The starting design was an antibody Fv against a bacterial RiboL-PSP-HEPN domain-containing protein. It sat mainly on one target loop and the helix leading into it.

Target sequence: MRKKSVKLAAQTFVTNVDEIVAFTQRRVAAAPLTEQDESWCYDLAIIRLYREFEDLTLSCLVALINNDTTTFSQLKKRAFPKHMNVEVCEYLICGDGYFDFAGRDGLLKTIKKVVPNGHWLPTIVGDAAYTNALKKLSALRNFAAHDSSVSKKRALEAIGQERMSSSGAWLKKQNRFPTICNSLKAMAQQIEAAAPH

Starting design: VH: EVQLVESGAEVKKPGSSVKVSCKASGGIFSDYSYTWVRQAPGQGLEWVGGFFPILDRANYAQKFQGRVTITADESTSTAYMELTSLTSEDTAVYYCARRSNDPDDNREPWGQGTLVTVSS VL: DIQLTQSPSSLSASVGDRVTITCQASQDIDGELNWYQQKPGKAPNLLIYDADSLQTGVPSRFRGSGSGTDFTFTISSLQPEDIATYYCQQRYNFTFTFGQGTRLEIK

In silico complex, binder last:
Amino acid sequence: MRKKSVKLAAQTFVTNVDEIVAFTQRRVAAAPLTEQDESWCYDLAIIRLYREFEDLTLSCLVALINNDTTTFSQLKKRAFPKHMNVEVCEYLICGDGYFDFAGRDGLLKTIKKVVPNGHWLPTIVGDAAYTNALKKLSALRNFAAHDSSVSKKRALEAIGQERMSSSGAWLKKQNRFPTICNSLKAMAQQIEAAAPH
Amino acid sequence: EVQLVESGAEVKKPGSSVKVSCKASGGIFSDYSYTWVRQAPGQGLEWVGGFFPILDRANYAQKFQGRVTITADESTSTAYMELTSLTSEDTAVYYCARRSNDPDDNREPWGQGTLVTVSS
Amino acid sequence: DIQLTQSPSSLSASVGDRVTITCQASQDIDGELNWYQQKPGKAPNLLIYDADSLQTGVPSRFRGSGSGTDFTFTISSLQPEDIATYYCQQRYNFTFTFGQGTRLEIK
Repeated sequence: MRKKSVKLAAQTFVTNVDEIVAFTQRRVAAAPLTEQDESWCYDLAIIRLYREFEDLTLSCLVALINNDTTTFSQLKKRAFPKHMNVEVCEYLICGDGYFDFAGRDGLLKTIKKVVPNGHWLPTIVGDAAYTNALKKLSALRNFAAHDSSVSKKRALEAIGQERMSSSGAWLKKQNRFPTICNSLKAMAQQIEAAAPH
Repeated sequence: EVQLVESGAEVKKPGSSVKVSCKASGGIFSDYSYTWVRQAPGQGLEWVGGFFPILDRANYAQKFQGRVTITADESTSTAYMELTSLTSEDTAVYYCARRSNDPDDNREPWGQGTLVTVSS
Repeated sequence: DIQLTQSPSSLSASVGDRVTITCQASQDIDGELNWYQQKPGKAPNLLIYDADSLQTGVPSRFRGSGSGTDFTFTISSLQPEDIATYYCQQRYNFTFTFGQGTRLEIK
């Protein structure tokens, strides 16, 4: 039976985030871009970062069930096989839909469905050090992806500003995208260090 | 082109209240935030608070929290700042300013200022 | 509330001199910092927004730079009409605060 590794998922996330930053910087530097084109590069970058963070989180939750279901069975008050394959674990977490990050508070709620209160994973993810990065990631990605008045309002609230033309327009300035990336990589490194496997 | 016209100067007693108005001469009101800044004689600029359409509420400097209320009347394109429990330390010129929510419009008109004098 | 500390509080310089004013924030404010010029009896006039963007109609001798907590305002070649008090203002997270101001005089 295939076993997932939390440590490997965290290492993969850090590597993939470094690649996103490097690709984005190379594309912006390699061609004379309009302001609009540069903004689009960062719109795509925040969307890709969001996907990587979802993959990290889902992989962590799957690994916590897949390796040993004892804690999960106790939490759900239901007897599961001691070992379950990855595909069953994914279905238990997200059904037949996609895993959705759903913002910081939604994410913590989802994690607590898989692990008990006081577990190291929700403790790390819920650390105040990462609150701003998670809020910005979710809100800026939603605005970049949906471009609606509701998503714009939530993005403006998350970054503390009265106006912006796009998520990418904000992210391309003042080292903002790398700052979000560095915060999420720091979280992944704490996850790696805390994980048993 | 766009003008913010504030209400006239006021003389107030300690313990009373003042309400300063700021009327805009154009634009859609819901597209703008309004902020209030005061300046005591010989002193620097001090932010009092502002109304932010994104929040659909006002936000205030901590120093004024509990004494100030900032409101807006869209039908008359007028913003208001009311300050209560006045003391002589509230003697200042009160400016309004506004800013568009359009990221391509960086104009920031200011009112002419309203002198509020608090004396016994 | 976020505190802004300007330096110096006053200075005198000659026409043609380079003038530098700094503003330090008590916490990271990204680039949400403006610079204003105020002449006696007048409302403040916005010169620089978003740390480094020159407002329309403002002469190119005015420059802003910085991010995070440390910001700088520069006049590359001081002119007689630049006599004024200069303020930094932060706009982070729907709070606005001002520095204490810098009074600039011509020698």

Binder residues carry H: or L: for the heavy or light chain, numbered sequentially along each, and target residues have no prefix. All structures and binding changes here were computed by a model, not measured.

At the center lay E162, which formed a salt bridge with H:R99, hydrogen-bonded to H:S33 and rested against H:F52 and L:F94. CDR-H3 ran along R163 to S165, while L:E32 reached Q161 and R176. This design was the first baseline.

The first candidate changed P to N at position H:53 and R to N at position L:91. Predicted binding was essentially unchanged, and the baseline stayed. Position H:53 had no steady target contact either way, and L:91 only grazed the loop before and after.

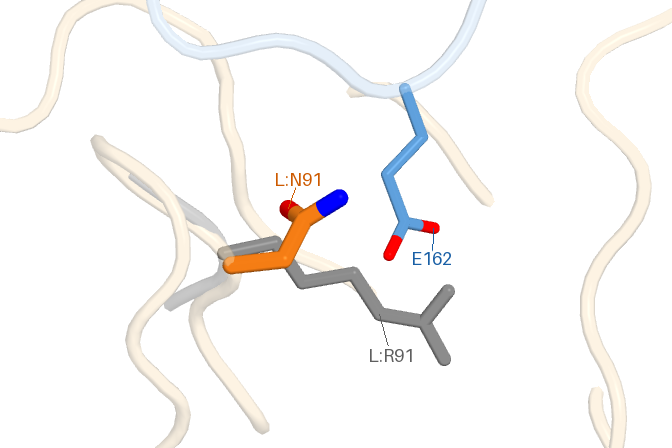
R to N at L:91 beside target E162, with the old side chain gray, the new one orange and target residues blue. The close-ups each come from a single predicted structure, whose polar contacts are dashed; the discussion ignores those that don't recur across predictions.

Next came R to V at position H:99 with F to R at position L:94, for a large predicted loss. The model could no longer place the binder confidently. Valine cannot form the salt bridge to E162, and arginine replaced a ring lying over G160, Q161 and E162, so either edit could have undermined the central grip.

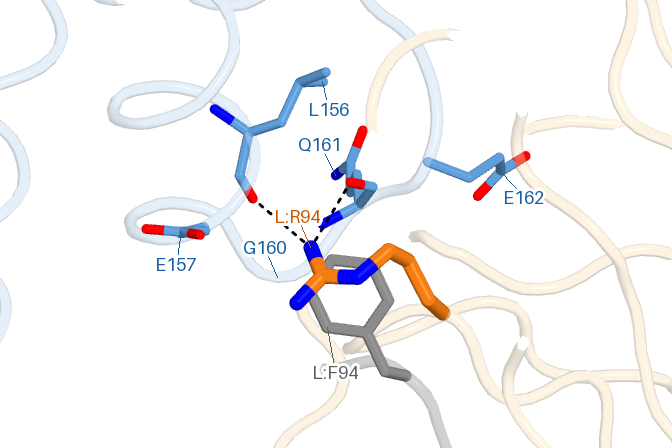
F to R at L:94, with target L156, E157 and G160 to E162.

Another candidate combined P to N at position H:53, R to H at position H:99, and I to N at position L:29. Predicted binding improved, making this the baseline. In CDR-H3, histidine traded the salt bridge for a hydrogen bond and packing against E162. Neither asparagine held a target contact, but L:D30 and L:E32 now engaged W170, and L:D50 paired with K173. The light chain's added hold may have contributed.

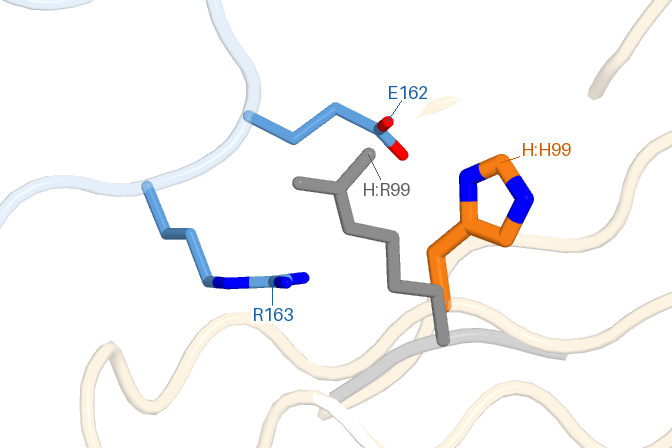
R to H at H:99, with target E162 and R163.

Changing D to N at position H:102 and D to F at position L:30 sharply reduced predicted binding. No reliable pose emerged. H:D102 had only brushed R163, whereas L:D30 had paired with K136, packed against W170 and made a backbone hydrogen bond with R176. Losing that acid between basic residues seemed the likelier cause.

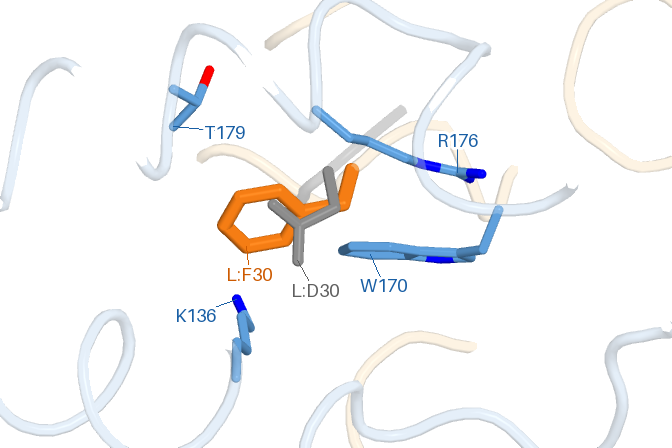
D to F at L:30, among target K136, W170 and R176.

S to K at position H:33, together with E to W at position L:32, gave a large predicted loss. Gone were the serine that hydrogen-bonded to E162 and the glutamate that linked Q161, W170 and R176. The new pose was uncertain, but these bulkier residues may not have fitted sites held by polar bonds.

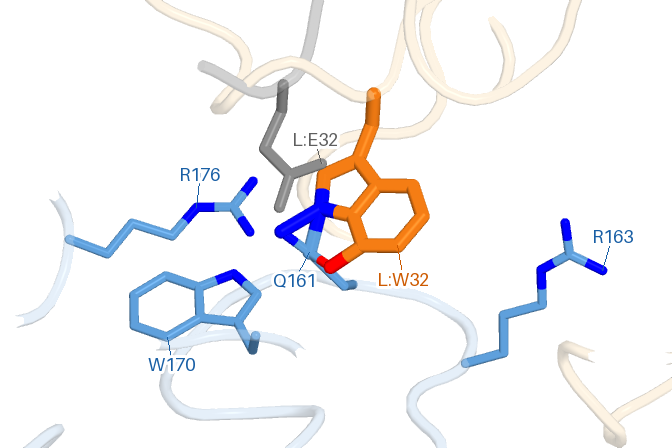
E to W at L:32, with target Q161, R163, W170 and R176.

The next candidate carried I to L at position H:54, N to D at position H:101, and D to P at position L:30. Predicted binding fell steeply. In CDR-H2, leucine kept the packing on K153 and L156, and in CDR-H3 the new aspartate gained a salt bridge to K152. Proline, however, gave up the contacts of L:D30 with K136 and W170, and H:S33 let go of E162. The new charge pair apparently could not compensate.

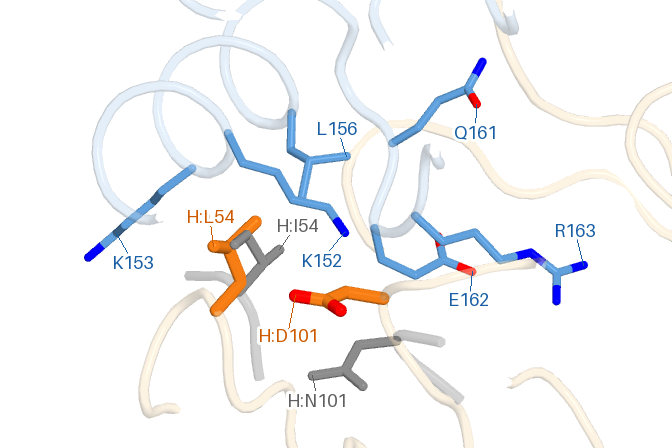
I to L at H:54 and N to D at H:101, near target K152, K153, L156 and E162.

With N to E at position H:101 and P to I at position H:103, there was a large predicted loss. The asparagine had only skimmed E162 and R163, while the proline had packed on M164 and S165. No dependable pose remained, so the cause was unclear, though removing proline could have loosened CDR-H3.

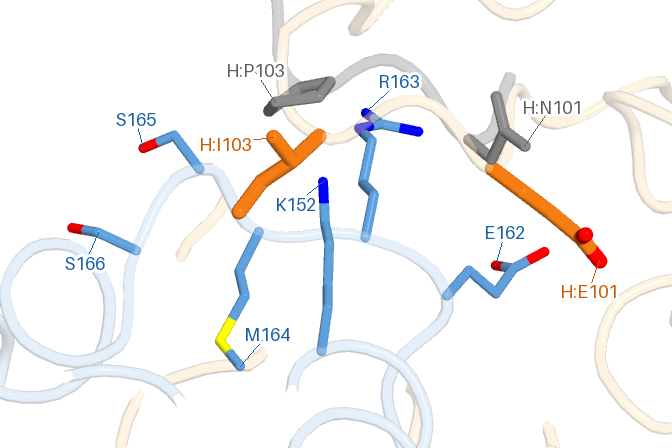
P to I at H:103 and N to E at H:101, laid onto the earlier design's pose near target E162 to S166.

F to R at position H:52, D to H at position L:30, and E to L at position L:32 together left predicted binding greatly reduced. The complex could not be modelled with confidence. These edits removed a ring against E162 and both CDR-L1 acids facing K136 and R176, any of which might have mattered.

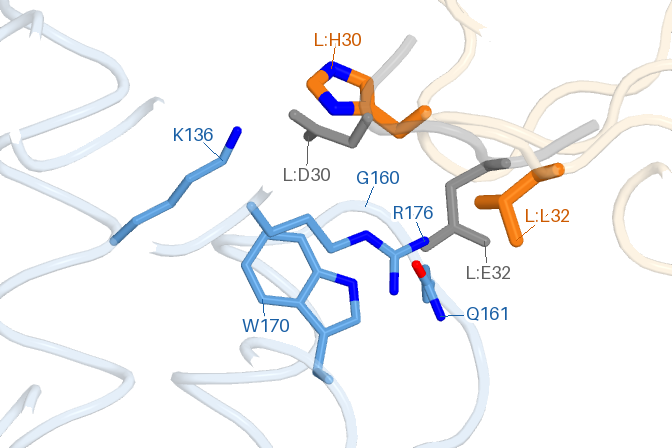
D to H at L:30 and E to L at L:32, with target K136, Q161, W170 and R176.

Then came H to R at position H:99 and R to N at position L:91, a predicted gain that became the baseline. The salt bridge to E162 passed from L:91 to H:99, while L:N91 kept a backbone hydrogen bond with Q161 and added packing there. This design differed from the first candidate only by L:N29, suggesting that this residue helped indirectly, perhaps by shaping CDR-L1.

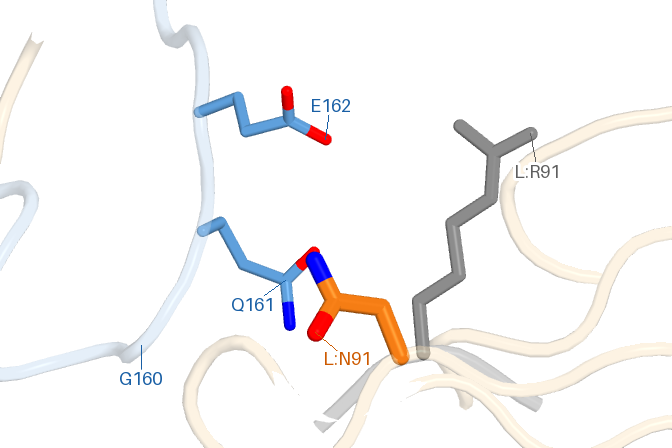
R to N at L:91, beside target G160, Q161 and E162.

D to A at position L:30 with G to Y at position L:31 produced a large predicted loss. Tyrosine made a backbone hydrogen bond with Q174, which glycine had only grazed. Alanine kept the backbone bond with R176 but lost K136 and W170, and L:E32 lost its partners too. Backbone bonds alone seemed insufficient to anchor this loop.

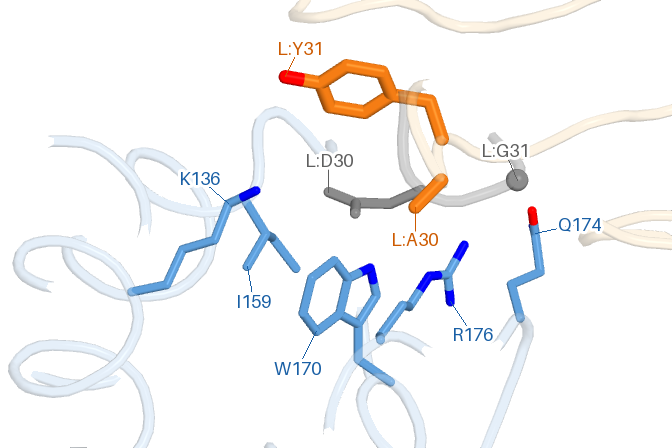
D to A at L:30 and G to Y at L:31, with target K136, W170, Q174 and R176.

After R to D at position H:99 and E to S at position L:32, predicted binding was reduced. Aspartate paired with R163 but put a negative charge beside E162, which also lost its bond to H:S33. The short serine reached Q161 but neither W170 nor R176. Both edits plausibly cost something.

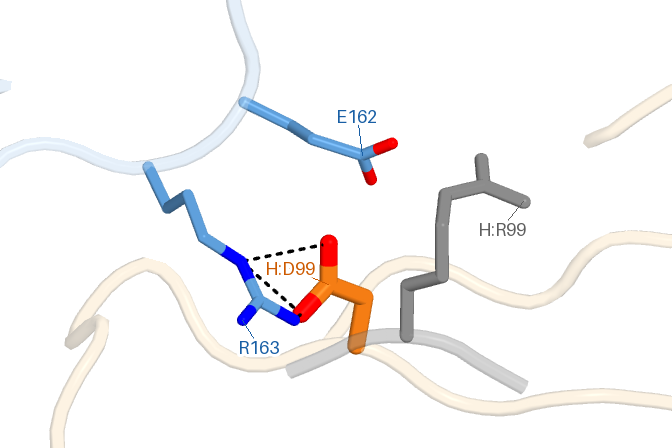
R to D at H:99, with target E162 and R163.

E to S at position L:32 was also tried with F to H at position L:94, giving a predicted loss. Serine again bonded to Q161 without reaching W170 or R176. Histidine still covered G160 and Q161 but no longer E162, so the binder's hold appeared thinner at both sites.

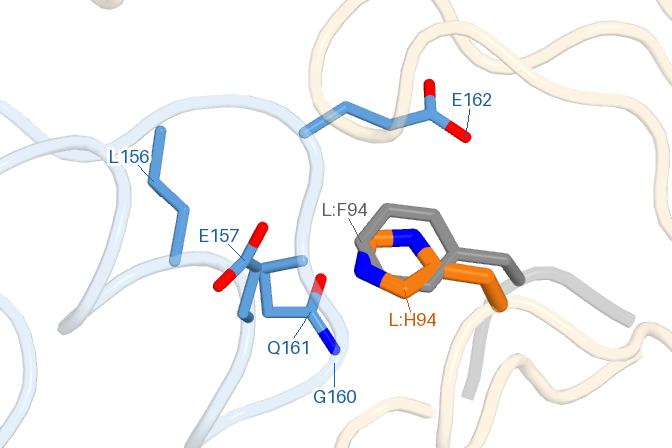
F to H at L:94, with target L156, E157 and G160 to E162.

A further candidate changed R to K at position H:107 and Y to F at position L:92. Predicted binding improved, and both edits entered the baseline. Neither position had a steady target contact before or after. Elsewhere, H:I54 gained packing on E157 and L:D50 a backbone hydrogen bond with K173, but the contacts did not reveal how the edits helped.

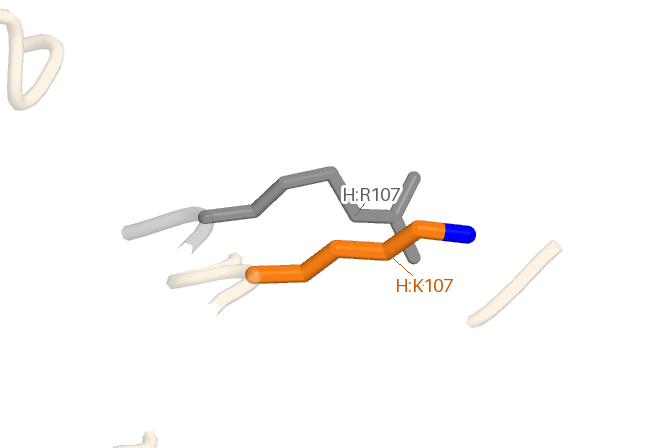
R to K at H:107, with no target residue close enough to be drawn.

L to N at position H:55, S to K at position H:100, and N to L at position L:91 reduced predicted binding. Both heavy-chain positions stayed marginal, and L:L91 kept the Q161 contacts while adding packing on E162. The loss may have been indirect, since H:N101 no longer bonded to the E162 backbone and the recent E157 and K173 contacts disappeared.

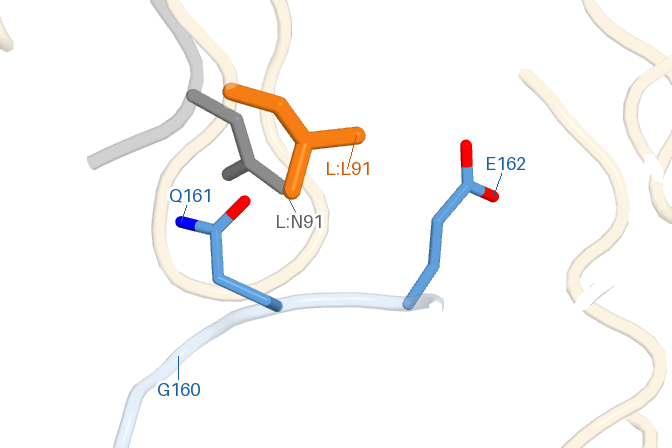
N to L at L:91, beside target G160, Q161 and E162.

The best design was therefore the baseline carrying H:N53, H:K107, L:N29, L:N91 and L:F92, with H:R99 restored. It had a confidently modelled interface and a large predicted gain over the start.

Final design: VH: EVQLVESGAEVKKPGSSVKVSCKASGGIFSDYSYTWVRQAPGQGLEWVGGFFNILDRANYAQKFQGRVTITADESTSTAYMELTSLTSEDTAVYYCARRSNDPDDNKEPWGQGTLVTVSS VL: DIQLTQSPSSLSASVGDRVTITCQASQDNDGELNWYQQKPGKAPNLLIYDADSLQTGVPSRFRGSGSGTDFTFTISSLQPEDIATYYCQQNFNFTFTFGQGTRLEIK

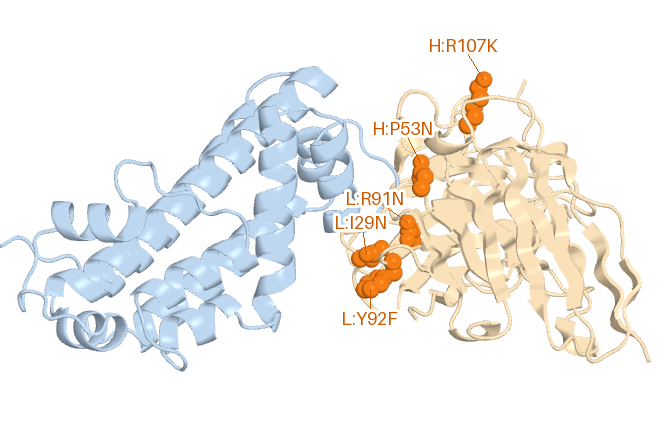
The whole final complex, with the target pale blue, the binder pale orange and side chains that differ from the start as orange spheres.

Edits always came in groups, so preferences at single positions remained inferences. Around E162, the predictions favored arginine at H:99, with histidine tolerated, a small hydrogen-bonding residue at H:33, and aromatic rings at H:52 and L:94. Flanking these were hydrophobic H:I54 on L156 and E157, H:P103 along R163 to S165, and L:N91 at Q161. The basic patch of K136, K173 and R176, together with W170, was best met by acids at L:30, L:32, L:50 and L:52.

The predictions argued against removing the CDR-L1 acids, placing an acid at H:99 or H:101, or swapping the rings at H:52 and L:94 for arginine. They favored keeping these anchors and refining the residues around them.